A histidine sits on a helix of the target site, among hydrophobic side chains and several arginines. The target is a restriction endonuclease fold toxin-2 domain-containing protein from Streptomyces, and the binder is an 89-residue minibinder. All structures and binding effects here are computed predictions, not measurements.

Target sequence: MAVEAKYVNKPDQRCYRSLDEFRENHASGKKDFLYRSDRNELKKYAAALNNPRNTEMRGVETITNNQDSVQYWRIMMAAYGVKGHARYVP

Starting binder: QSSSKSLEYFGKELLKAVDNFDYDNFYKTIEKVKSKISKEHLEEFIKLLIKKADSPAIAAMIIIILLDFFDVDDAETKKYLKEIEERNQ

Co-folded model of the target and the binder:
Amino acid sequence: MAVEAKYVNKPDQRCYRSLDEFRENHASGKKDFLYRSDRNELKKYAAALNNPRNTEMRGVETITNNQDSVQYWRIMMAAYGVKGHARYVP
Amino acid sequence: QSSSKSLEYFGKELLKAVDNFDYDNFYKTIEKVKSKISKEHLEEFIKLLIKKADSPAIAAMIIIILLDFFDVDDAETKKYLKEIEERNQ
Repeated sequence: MAVEAKYVNKPDQRCYRSLDEFRENHASGKKDFLYRSDRNELKKYAAALNNPRNTEMRGVETITNNQDSVQYWRIMMAAYGVKGHARYVP
Repeated sequence: QSSSKSLEYFGKELLKAVDNFDYDNFYKTIEKVKSKISKEHLEEFIKLLIKKADSPAIAAMIIIILLDFFDVDDAETKKYLKEIEERNQ
């Protein structure tokens, strides 16, 4: 299982990866570099997991120190075909 | 118009999957949408998602992801996001 840690410097501040923040950023016309970076990273993990020569990587565990971003990561991983989990770790 | 019933089924399945935390079914349904729904039907599908979703944040996220899959530009994406806001969600 590959582990990917997603930390913010101040975990009690608003997380740019909450669903509400995601919607507000896109509705206001702001570019969301975090979404695009996350999408590209997840595409790379999906390609690795689906590679016929990959026999060792069984999935990705996304660990975040922000509870509001857990649902964002779960939806993103599912949408891009990345098997694994997303969970909150303080 | 047989595709209209398929769109309703897929939209309902995506939203139910998120509501139930059933991400395996979400992935399977997304893959079917990508393979079976053409760009010509995408606007109808997005309007169905806007209508059916209880959460505007969930609708917006699914819609942005779908539009990205179909290579829809940012200006057109903003149009749909404004429609979500206009439904008071």

Binder helix 2 lies against target I75, A78 and A79. Helix 4 runs from target L19 and F22 across to R39 and Y80, while helix 5 reaches the histidine, H26. Each candidate mutates the running best, initially the starting binder, and its mutations carry forward only if it takes over.

## Candidate 1

What do F26->M in helix 2 and F69->Y in helix 4 do together?

They bring a predicted loss. Methionine keeps the phenylalanine's contacts with target I75 and A78 but misses A79, and tyrosine gives up F69's packing against target Y80. Reduced hydrophobic packing at either position could be responsible.

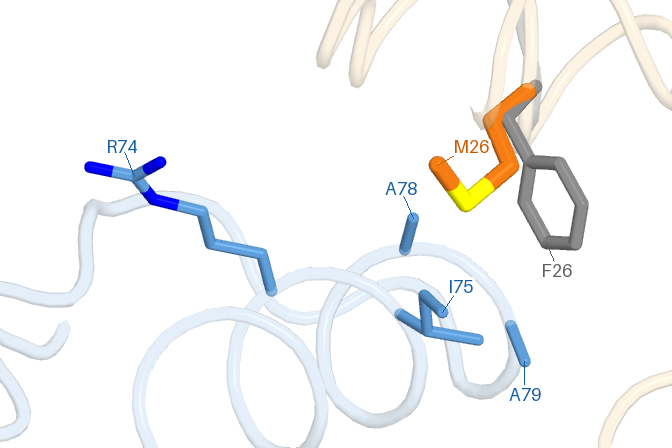
F26->M, with the old side chain gray, the new one orange and target R74, I75, A78 and A79 blue. Each close-up shows one of several predicted models, with close polar atoms joined by dashes; the text counts only contacts that most of the models share.

## Candidate 2

How does L81->I in helix 5 fare?

Predicted affinity is about the same, so leucine stays. Both isomers rest against target H26 and A27, suggesting that the branching matters little here.

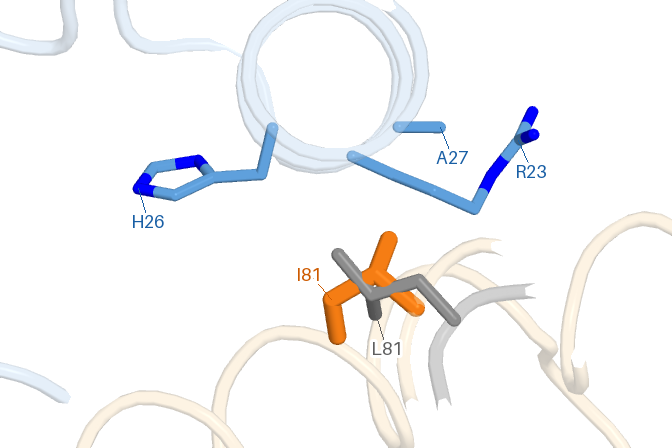
L81->I beside target R23, H26 and A27.

## Candidate 3

What follows from K78->T in helix 5?

The candidate is roughly level by the score, and lysine remains. Either side chain only grazes target H26, A27 and G29, so there seems little to lose at this stage.

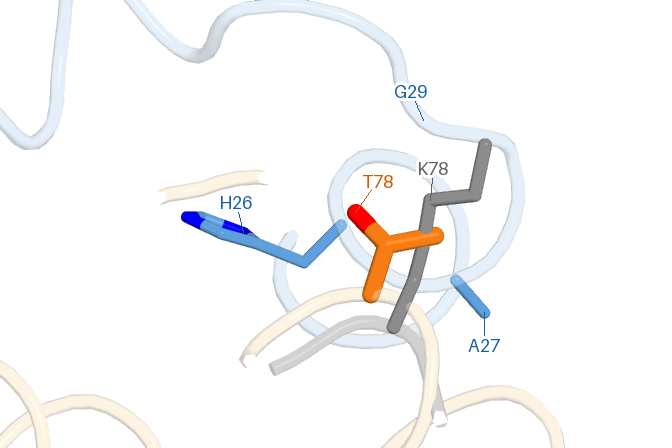
K78->T near target H26, A27 and G29.

## Candidate 4

What happens with Y27->D in helix 2 plus A57->I and M61->Y in helix 4?

The predicted loss is large, and the binder cannot be placed reliably. Previously, Y27 meets target A78 and G81, A57 meets target L19, and M61 nestles among target F22, Y72, I75 and M76. Crowding on helix 4 or a charge against nonpolar surface may be the cause.

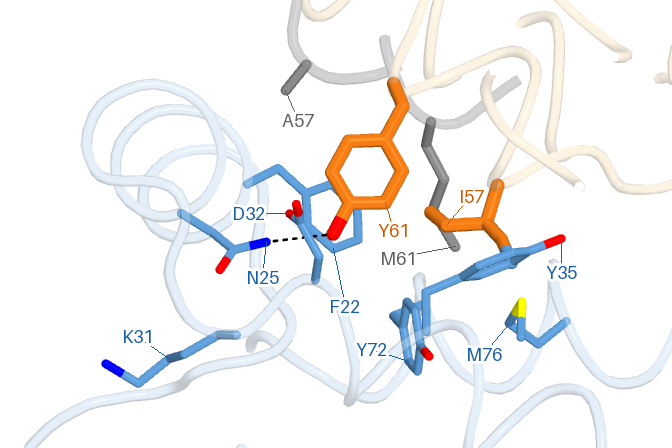
M61->Y and A57->I with target residues including F22, Y35, Y72 and M76.

## Candidate 5

How do I64->L and F69->A in helix 4 combine with D74->V in helix 5?

This is expected to be a far weaker binder, with no dependable bound model. In the running best, I64 touches target F22, H26 and Y35, F69 covers target Y80, and D74 forms a salt bridge with target R36. Shape, size and charge change together, so no single mutation can be blamed.

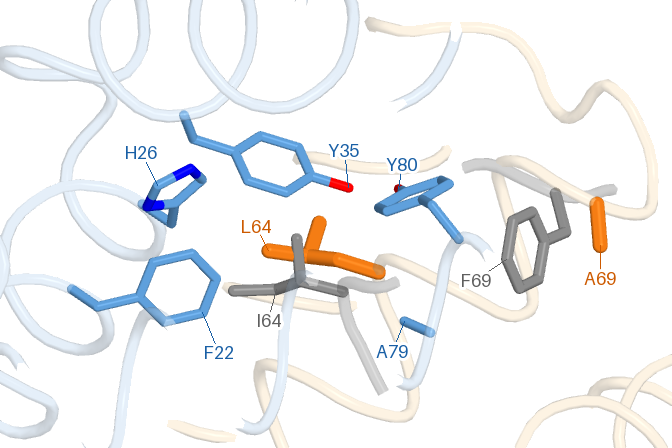
I64->L and F69->A with target F22, H26, Y35, A79 and Y80.

## Candidate 6

What does M61->L in helix 4 do?

It gives a predicted gain and becomes the running best. Leucine retains methionine's contacts with target F22, Y72, I75 and M76 and adds L19, while binder I65 picks up target M76. A branched, less flexible side chain plausibly fits this hydrophobic pocket better.

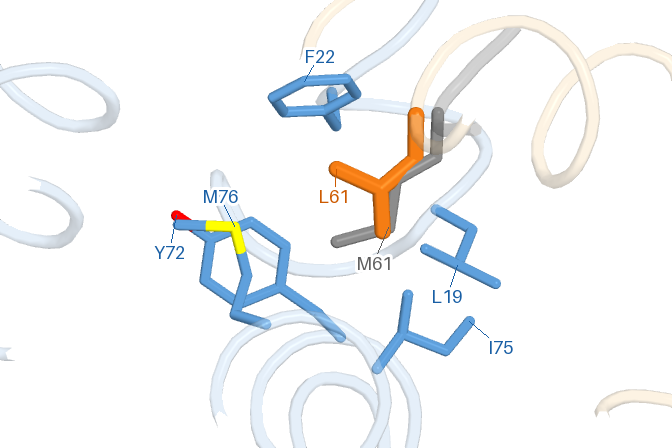
M61->L among target L19, F22, Y72, I75 and M76.

## Candidate 7

How does Y23->Q in helix 2 compare?

Predicted affinity hardly moves, and tyrosine is retained. Glutamine keeps target A78 but loses R74 and I75. Meanwhile, binder F21 reaches target R74, perhaps compensating, and binder D68 trades its salt bridge with target K43 for a hydrogen bond to target Y35.

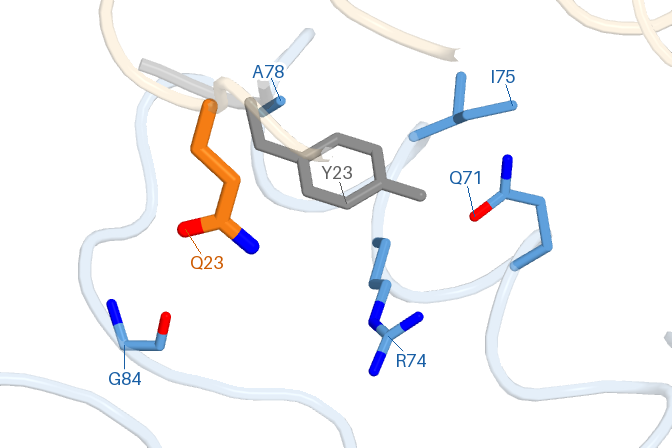
Y23->Q beside target Q71, R74, I75 and A78.

## Candidate 8

What comes of F26->Y in helix 2 with E85->I in helix 5?

The pair is far inferior by the score, and the binder's placement is uncertain. A hydroxyl is added where F26 faces nonpolar target I75, A78 and A79, and isoleucine cannot reproduce E85's salt bridge with target R23. Either could be costly.

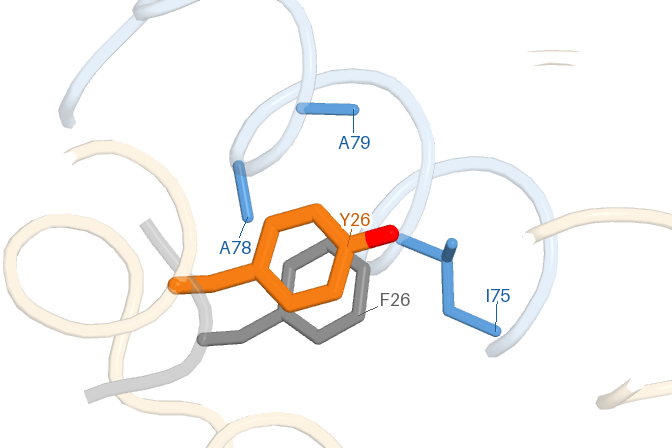
F26->Y with target I75, A78 and A79.

## Candidate 9

What about F26->M and Y27->I in helix 2, plus P56->R in helix 4?

Predicted affinity is much lower. Methionine holds target I75 but loses A78 and A79, isoleucine keeps target A78 while swapping G81 for A79, and arginine, like proline, only brushes target R23. Binder V18 also leaves target I75, so poorer coverage of this patch may outweigh new contacts from helix 5.

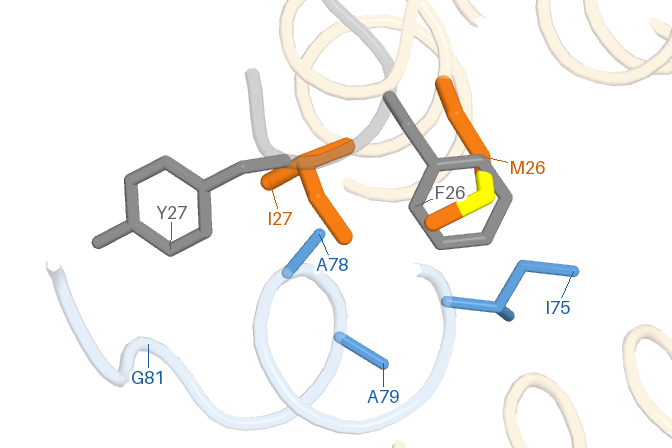
F26->M and Y27->I beside target I75, A78, A79 and G81.

## Candidate 10

What is the effect of A57->S and A60->Y, both in helix 4?

The result is expected to be a stronger binder, and both mutations carry forward. The alanines simply touch target L19 and R23, respectively. Serine adds hydrogen bonds to target D20 and R23, while tyrosine spreads over target F22, R23, H26 and A27, hydrogen bonding to H26 and the A27 backbone.

Binder K78 also gains a salt bridge with target D32, as binder E85 loses its own with target R23. The added packing and hydrogen bonds probably help, though each mutation's share is unknown.

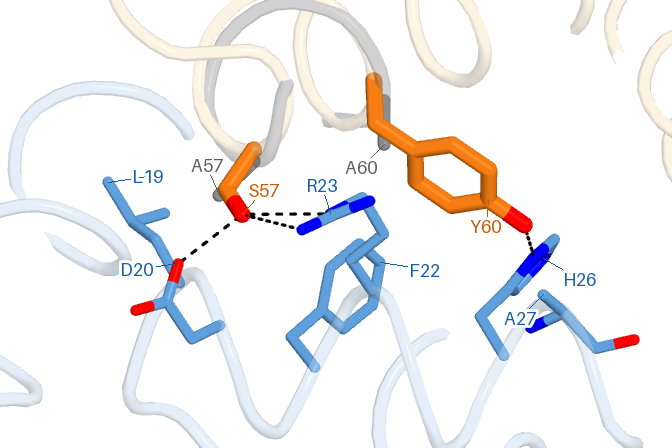
A60->Y and A57->S with target L19, D20, F22, R23, H26 and A27.

## Candidate 11

Where does D68->T in helix 4 lead?

It leads to a large predicted loss, with no trustworthy bound arrangement. Aspartate forms salt bridges with target R39 and K43 and a hydrogen bond to target Y80. Neutral threonine presumably cannot satisfy this positively charged cluster.

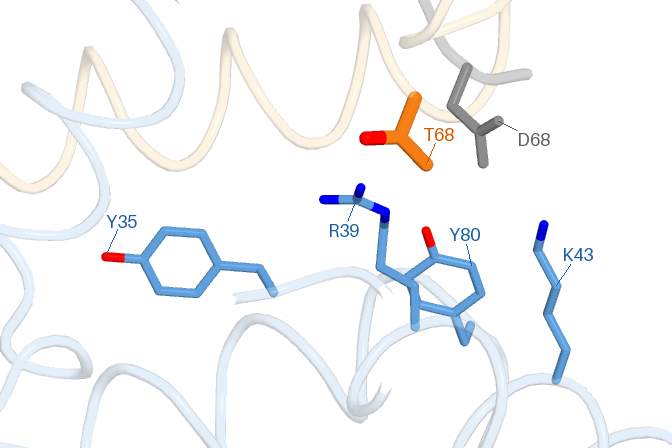
D68->T with target Y35, R39, K43 and Y80.

## Candidate 12

How do D68->E in helix 4 and K78->H in helix 5 fare?

Predicted affinity is lower. Glutamate preserves aspartate's links to target R39, K43 and Y80, but histidine loses lysine's salt bridge with target D32 and only skims H26. That lost pairing is a likely cause, although the longer glutamate might also disturb neighboring packing.

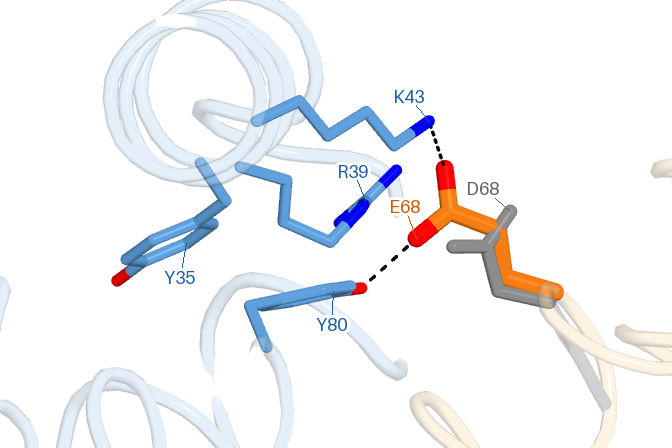
D68->E beside target Y35, R39, K43 and Y80.

## Candidate 13

What results from Y27->F in helix 2 with D74->P and L81->A in helix 5?

Superior by the score, this candidate becomes the running best. Phenylalanine keeps tyrosine's contacts with target A78 and G81. Proline exchanges a salt bridge with target R36 for packing against target Y35, and alanine, just brushing target A27, replaces a leucine that no longer has a steady partner. Binder D68 gains a hydrogen bond to target Y35, so closer engagement of that ring may contribute.

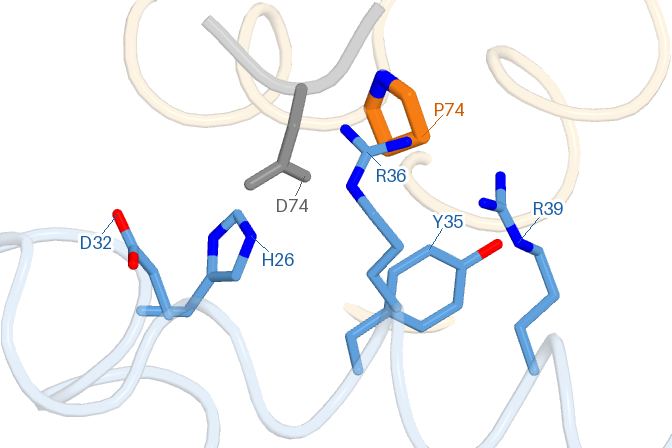
D74->P with target H26, D32, Y35, R36 and R39.

## Candidate 14

What does Y60->I in helix 4 change?

The candidate is expected to be a much weaker binder. Isoleucine touches only target R23, losing tyrosine's packing and hydrogen bonds at target H26 and A27. The ring's reach and its hydroxyl likely suit this partly polar surface.

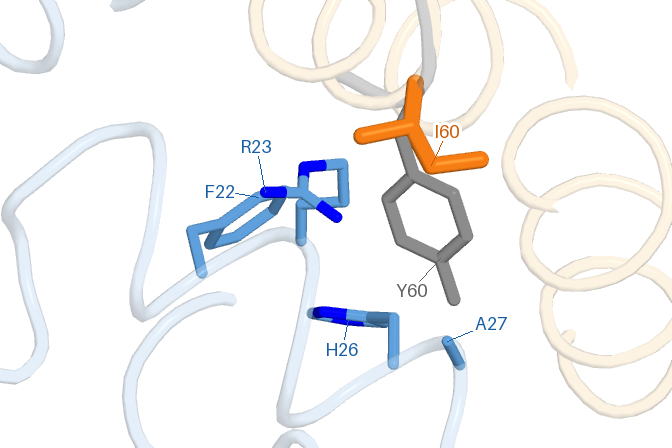
Y60->I beside target F22, R23, H26 and A27.

## Candidate 15

How does L61->D in helix 4 pair with K78->A in helix 5?

A large predicted loss follows, and no reliable complex emerges. Aspartate would bury a charge where leucine meets target F22, Y72 and I75, while alanine cannot keep lysine's salt bridge with target D32. Both may contribute.

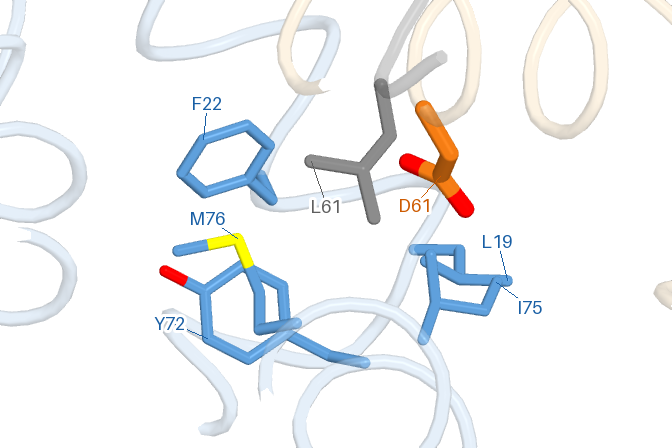
L61->D, laid onto the earlier design's pose, with target L19, F22, Y72, I75 and M76.

## Candidate 16

What happens when F26->Y in helix 2 joins L61->M and I65->V in helix 4?

Predicted affinity is far lower, and the binding geometry is unresolved. Tyrosine brings a hydroxyl to F26's nonpolar patch around target I75, methionine reverses an earlier predicted gain, and valine shortens a side chain touching target M76 and A79. Their costs may add up.

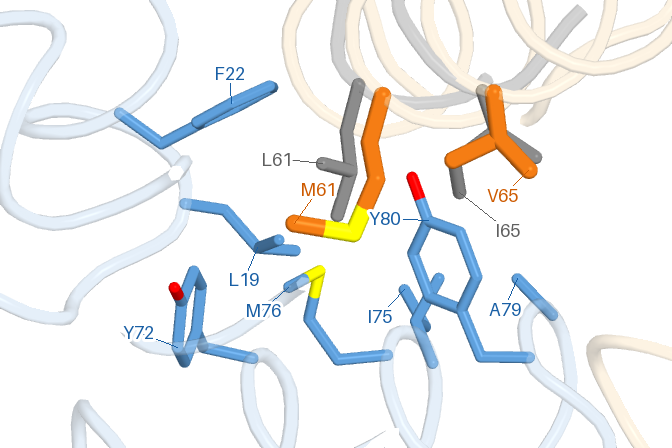
L61->M and I65->V with target residues including F22, Y72, I75, M76 and A79.

## What the predictions favor

Candidate 13 is the overall best, far superior to the start by the score. It carries Y27->F, A57->S, A60->Y, M61->L, D74->P and L81->A.

Final binder: QSSSKSLEYFGKELLKAVDNFDYDNFFKTIEKVKSKISKEHLEEFIKLLIKKADSPSIAYLIIIILLDFFDVDPAETKKYAKEIEERNQ

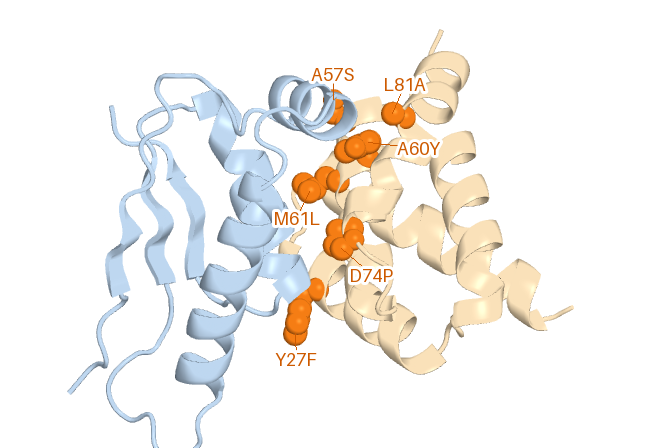
The final complex, with the target pale blue, the binder pale orange and side chains that differ from the start as orange spheres.

Binder helix 4 carries much of the interface. Single mutations give the clearest preferences: tyrosine over isoleucine at 60 beside target H26, leucine over methionine at 61 in the hydrophobic pocket, and aspartate over threonine at 68 facing target R39 and K43.

Combined mutations offer less certain support for phenylalanines at binder positions 26, 27 and 69, isoleucines at 64 and 65, a small hydrogen-bonding serine at 57, proline at 74, and lysine at 78 once it pairs with target D32. Binder positions 23 and 81 appear more tolerant.

The predictions favor keeping the hydrophobic center covered and pairing the polar groups around it. They argue against removing the binder's charge at 68 or its tyrosine at 60 and, more tentatively, against putting hydroxyls or charges on the nonpolar surface around target I75.